The target was a DUF2442 domain-containing protein from Bacteroidota, possibly a single domain of the full protein. Its binding site combined a short helix with neighboring loops, setting exposed hydrophobic side chains beside charged ones.

Target sequence: MVDSHQISEIKFEEDKMIILLDDRELKVNLKEVSPKLLLASDVERALYKISPSGYGIHWPLIDEDLSIKGFILKENDPNK

Starting 70-residue minibinder: MSESKELMEELVEETERLLAEVETISELIDLFIEVIREARRRLSPKTYARFRAIIKAKTMRKHLEIMAAQ

Modelled complex:
Amino acid sequence: MVDSHQISEIKFEEDKMIILLDDRELKVNLKEVSPKLLLASDVERALYKISPSGYGIHWPLIDEDLSIKGFILKENDPNK
Amino acid sequence: MSESKELMEELVEETERLLAEVETISELIDLFIEVIREARRRLSPKTYARFRAIIKAKTMRKHLEIMAAQ
Repeated sequence: MVDSHQISEIKFEEDKMIILLDDRELKVNLKEVSPKLLLASDVERALYKISPSGYGIHWPLIDEDLSIKGFILKENDPNK
Repeated sequence: MSESKELMEELVEETERLLAEVETISELIDLFIEVIREARRRLSPKTYARFRAIIKAKTMRKHLEIMAAQ
């Protein structure tokens, strides 16, 4: 089965961002990844646009961009 | 800086008219991005900062209106 990486939902819990893909869940520590998102309001976090590739996320209200490609690769990497 | 302030006020009024036509979150996001890009090109840095703050607030209010209508 080919891995799906279409983002279906982005959620926030405390200092973590949870990215729901079709086949898995990515948990990301905002303190390490995006101070802007860590400090953002609910509305600022809610307004985002997914890039055509499906890997990029843009939050226009706070001018933040993240790529989930590295998150996916780290989870798939069998190397310690 | 009277003329720059007048341009900013015209852009705010135009954006308000465009916001009135927005029905979806996707349209809202695209409108904000395009409006901010145009303003950055046409306004001085100081006036642009004021404009961005105004439009960001209007965009956040419109978001709540769209969500409440669902």

The binder initially used its second and third helices to cover target V43, E44, L47, Y48, K49, P60 and L61. All structures and outcomes here were computed, and none was measured experimentally. Each round compared one binder mutation with the reference, the best design up to that point.

## Round 1: H63M

H63M made predicted binding much weaker. In the binder's third helix, H63 had rested against target V43 and L47, whereas the methionine variant had no reliable placement. A flexible chain may have been a poor substitute for a flat ring.

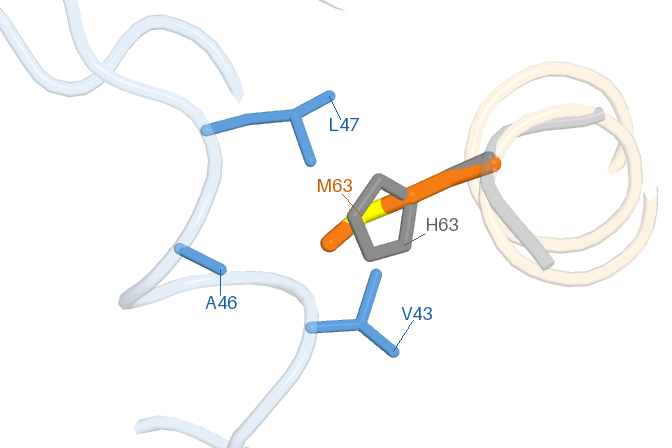
H63M near target V43, A46 and L47, with the old side chain gray, the new one orange and target residues blue. Dashes in these pictures mark polar contacts in a single prediction; a bond that most other predictions lack is treated as absent in the text.

## Round 2: K56M

When K56M was modeled, the complex was strongly destabilized. Third-helix K56 had packed against target E44 and L61, forming a salt bridge to E44 and a hydrogen bond to the L61 backbone. Methionine could supply neither polar interaction, probably explaining why no dependable pose emerged.

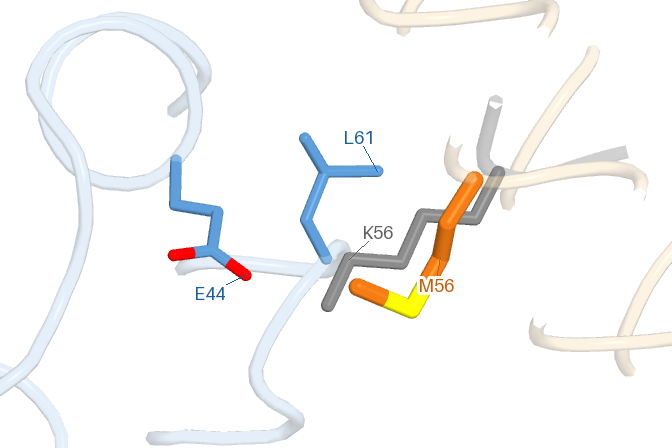
K56M beside target E44 and L61.

## Round 3: I33T

For the binder carrying I33T, predicted association was disfavored relative to the reference. Second-helix I33 had lain against target P60, and the variant's docking was uncertain. The smaller, more polar threonine presumably covered the proline ring less well.

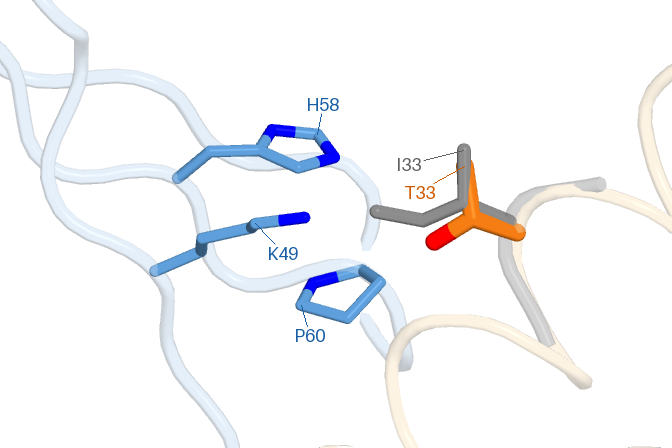
I33T with target K49, H58 and P60.

## Round 4: R52Y

R52Y weakened predicted binding. From the third helix, R52 had hydrogen-bonded to the backbone of target P60 and L61. Tyrosine may have been unable to reproduce those bonds, although its position could not be established.

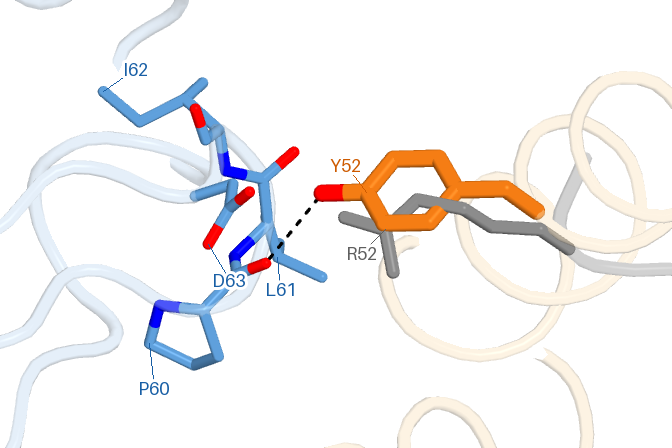
R52Y beside target P60, L61, I62 and D63.

## Round 5: I29T

When I29T was modeled, the complex was stabilized, and this variant became the reference. Second-helix I29 had contacted target L47, Y48 and K49. Threonine met target P60 instead, while binder I25 and L28 gained contact with target L47. The smaller side chain may have let the helix settle more favorably.

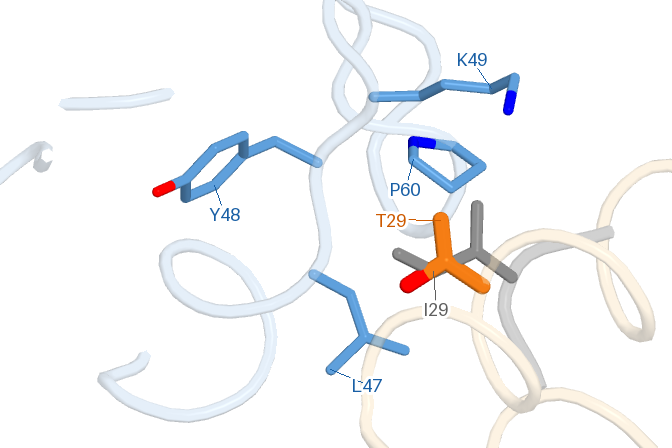
I29T among target L47, Y48, K49 and P60.

## Round 6: R52K

With R52K, computed association was less favorable than for the reference. Lysine traded arginine's hydrogen bonds to the target P60 and L61 backbone for a salt bridge with target D63. The new charge pair apparently did not repay that loss.

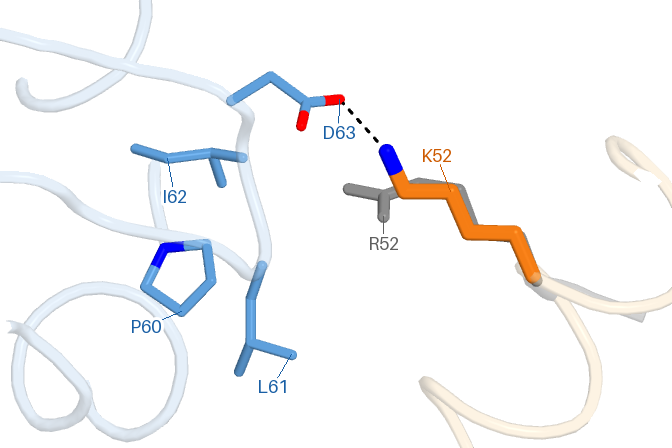
R52K near target P60, L61, I62 and D63.

## Round 7: M60W

M60W made predicted binding far weaker. Third-helix M60 had fitted against target V43 and E44, but tryptophan yielded no trustworthy arrangement. Its rigid double ring was perhaps too bulky for this space.

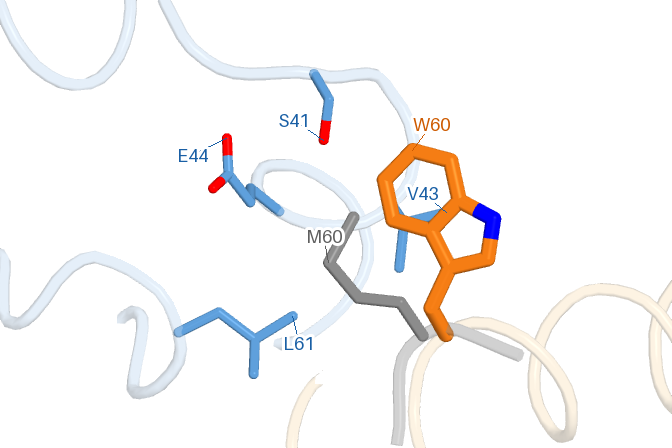
M60W with target S41, V43, E44 and L61.

## Round 8: R52F

Modeling R52F gave a more stable complex, and the mutation joined I29T in the reference. Phenylalanine gave up the backbone hydrogen bonds to target P60 and L61 and only grazed those residues, so the contacts did not explain the gain. The contrast with tyrosine could have reflected the hydroxyl group or the different residue at binder position 29.

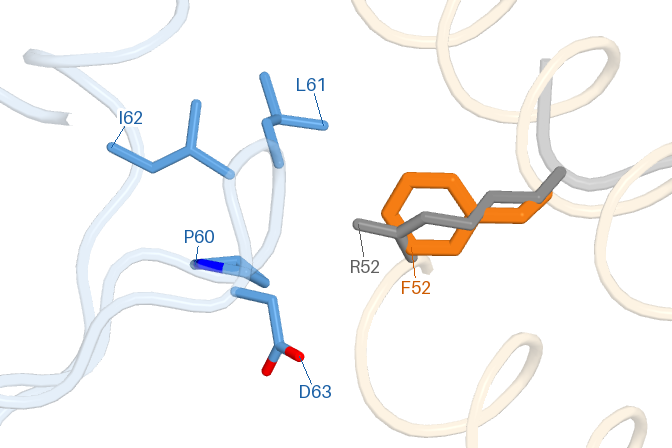
R52F alongside target P60, L61, I62 and D63.

## Round 9: F52I

For the F52I binder, predicted association was strongly disfavored. Light contact with target P60 and L61 gave way to an uncertain pose, suggesting that hydrophobicity alone was insufficient here.

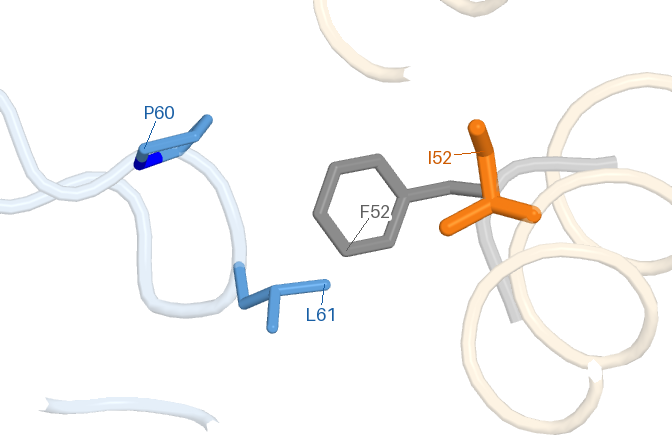
F52I near target P60 and L61.

## Round 10: T29F

T29F greatly weakened predicted binding. In the reference, T29 now lay against target Y48, but the phenylalanine variant could not be placed reliably. Together with threonine's advantage over isoleucine, this suggested limited room.

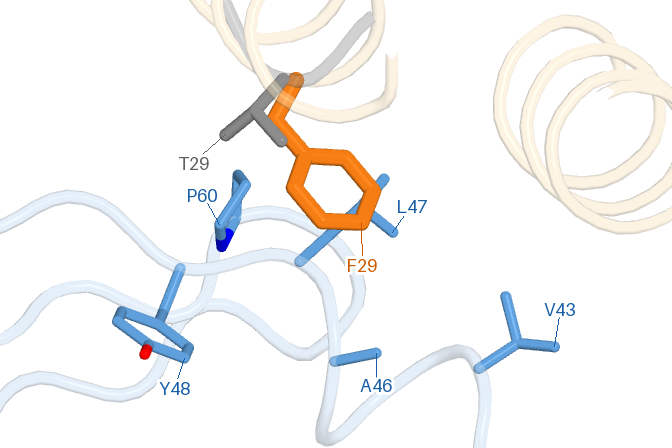
T29F, laid onto the earlier design's pose, with target V43, A46, L47, Y48 and P60.

## Round 11: M60I

When M60I was modeled, the complex was destabilized. Both side chains touched target V43, leaving the loss unexplained by contacts alone. Methionine's flexible, unbranched chain may have fitted better than either isoleucine or tryptophan.

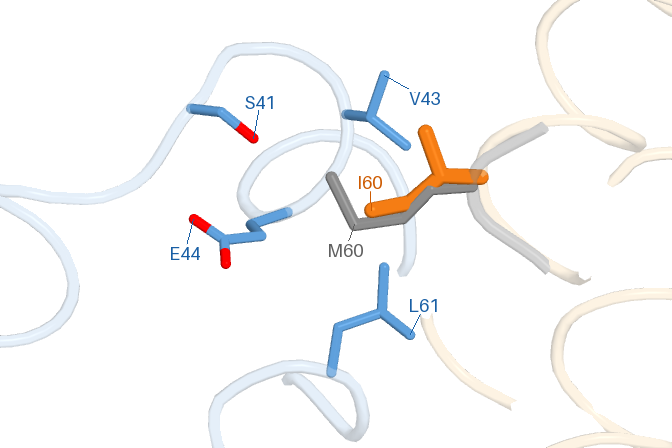
M60I beside target S41, V43, E44 and L61.

## Round 12: F52M

With F52M, predicted association was far less favorable than for the reference. The phenyl ring had brushed target P60 and L61, while methionine left the docking unresolved. As with isoleucine, an aliphatic chain seemed unable to replace the ring.

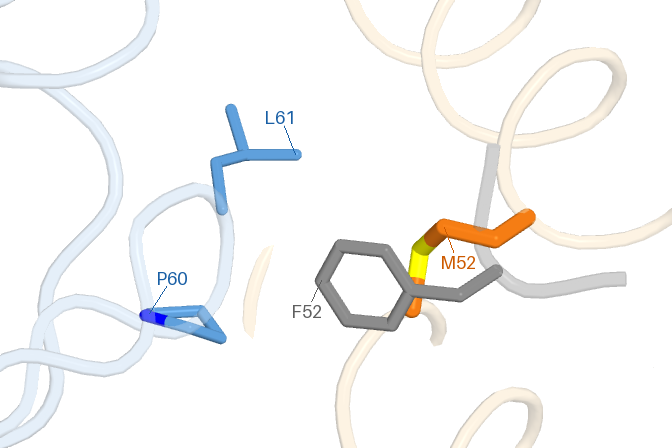
F52M with target P60 and L61.

## Round 13: D30Q

D30Q made computed binding weaker. The salt bridge from second-helix D30 to target K49 became a hydrogen bond from neutral glutamine. Because the partner was retained, the loss probably reflected the missing charge attraction.

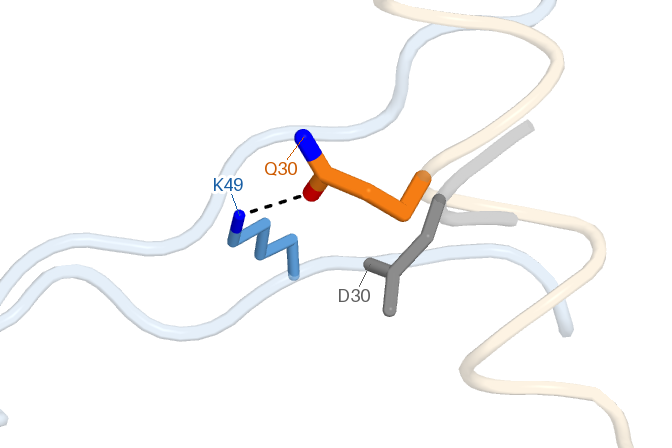
D30Q beside target K49.

## Round 14: F32W

When F32W was modeled, the complex was markedly destabilized. Second-helix F32 had covered target P60 and L61, a nonpolar surface well suited to a phenyl ring. Tryptophan produced no credible pose, possibly because its larger ring crowded the loop.

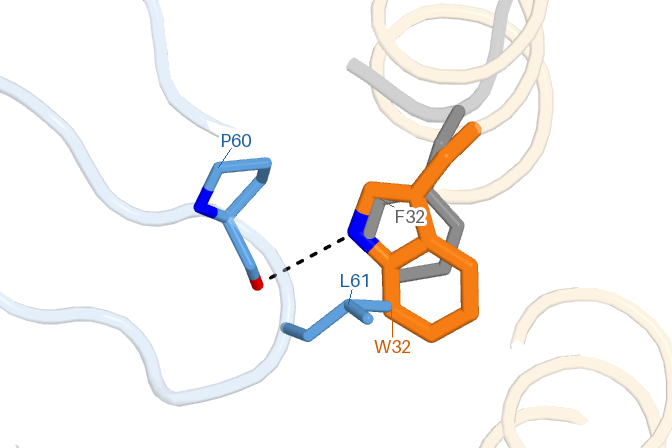
F32W near target P60 and L61.

## Round 15: H63Y

For the binder carrying H63Y, predicted association was favored over the reference, and the mutation was kept alongside I29T and R52F. Tyrosine preserved histidine's contacts with target V43 and L47 and added A46, although binder T29 lost contact with target Y48. Unlike methionine, it retained a flat ring, and its greater reach plausibly covered more of this hydrophobic patch.

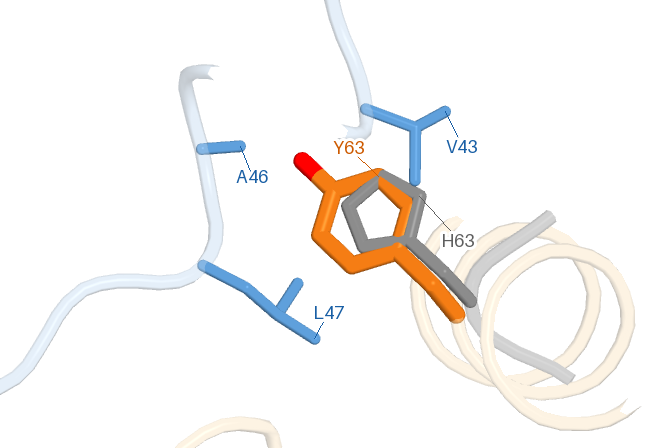
H63Y with target V43, A46 and L47.

## Round 16: E13R

E13R made essentially no difference to predicted binding and was not retained. Neither residue at this first-helix position engaged the target steadily, which probably explained the tolerance of a charge reversal. Elsewhere, binder I33 lost contact with target H58 at no evident cost.

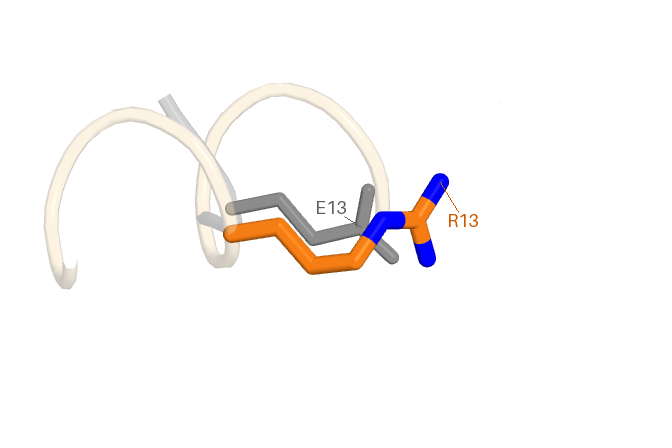
E13R, with no target residue close enough to be drawn.

## Round 17: R61A

When R61A was modeled, the complex was about as stable as before, and the reference stood. Although position 61 lay in the third helix, neither arginine nor alanine made persistent target contact, so the long side chain appeared dispensable.

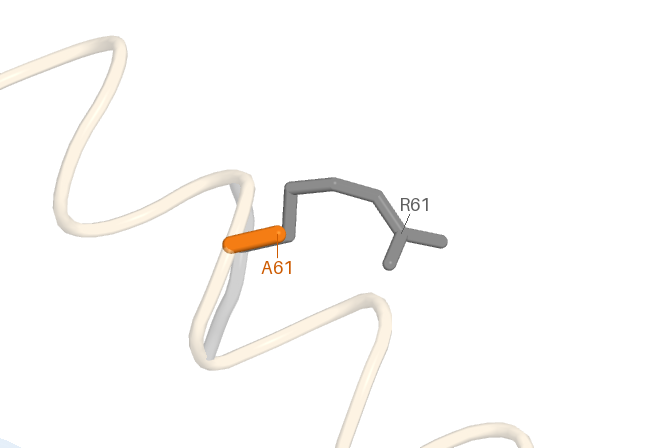
R61A, with no target residue within drawing range.

## What the predictions favored

The best design combined I29T, R52F and H63Y. Its interface was modeled with confidence, and its predicted binding was far better than that of the starting design.

Final sequence: MSESKELMEELVEETERLLAEVETISELTDLFIEVIREARRRLSPKTYARFFAIIKAKTMRKYLEIMAAQ

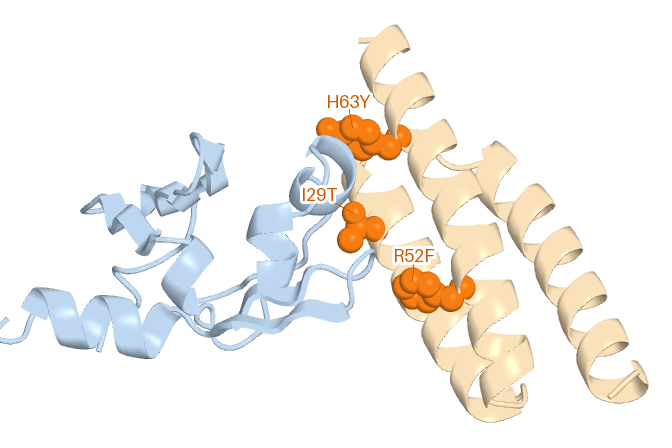
The final complex, with the target pale blue, the binder pale orange and side chains that differ from the start as orange spheres.

The predictions favored closely fitted nonpolar coverage of two target patches. Binder L28, M60 and Y63 covered the patch formed by target V43, A46 and L47, with flexible methionine preferred at 60 and a tyrosine ring at 63. Binder F32, I33, F52 and T59 surrounded target P60 and L61, with phenyl rings preferred at 32 and 52 and a hydrophobic side chain at 33. Two charges complemented this packing: binder D30 paired with target K49, while binder K56 engaged target E44 and the L61 backbone. Position 29 fared best with threonine, the smallest residue tried there.

The predictions argued against neutralizing binder D30 or K56, introducing larger aromatics at 29, 32 or 60, and replacing the rings at 52 or 63 with aliphatic chains. Threonine at 33, lysine or tyrosine at 52 and isoleucine at 60 were also disfavored in the designs where they were tried.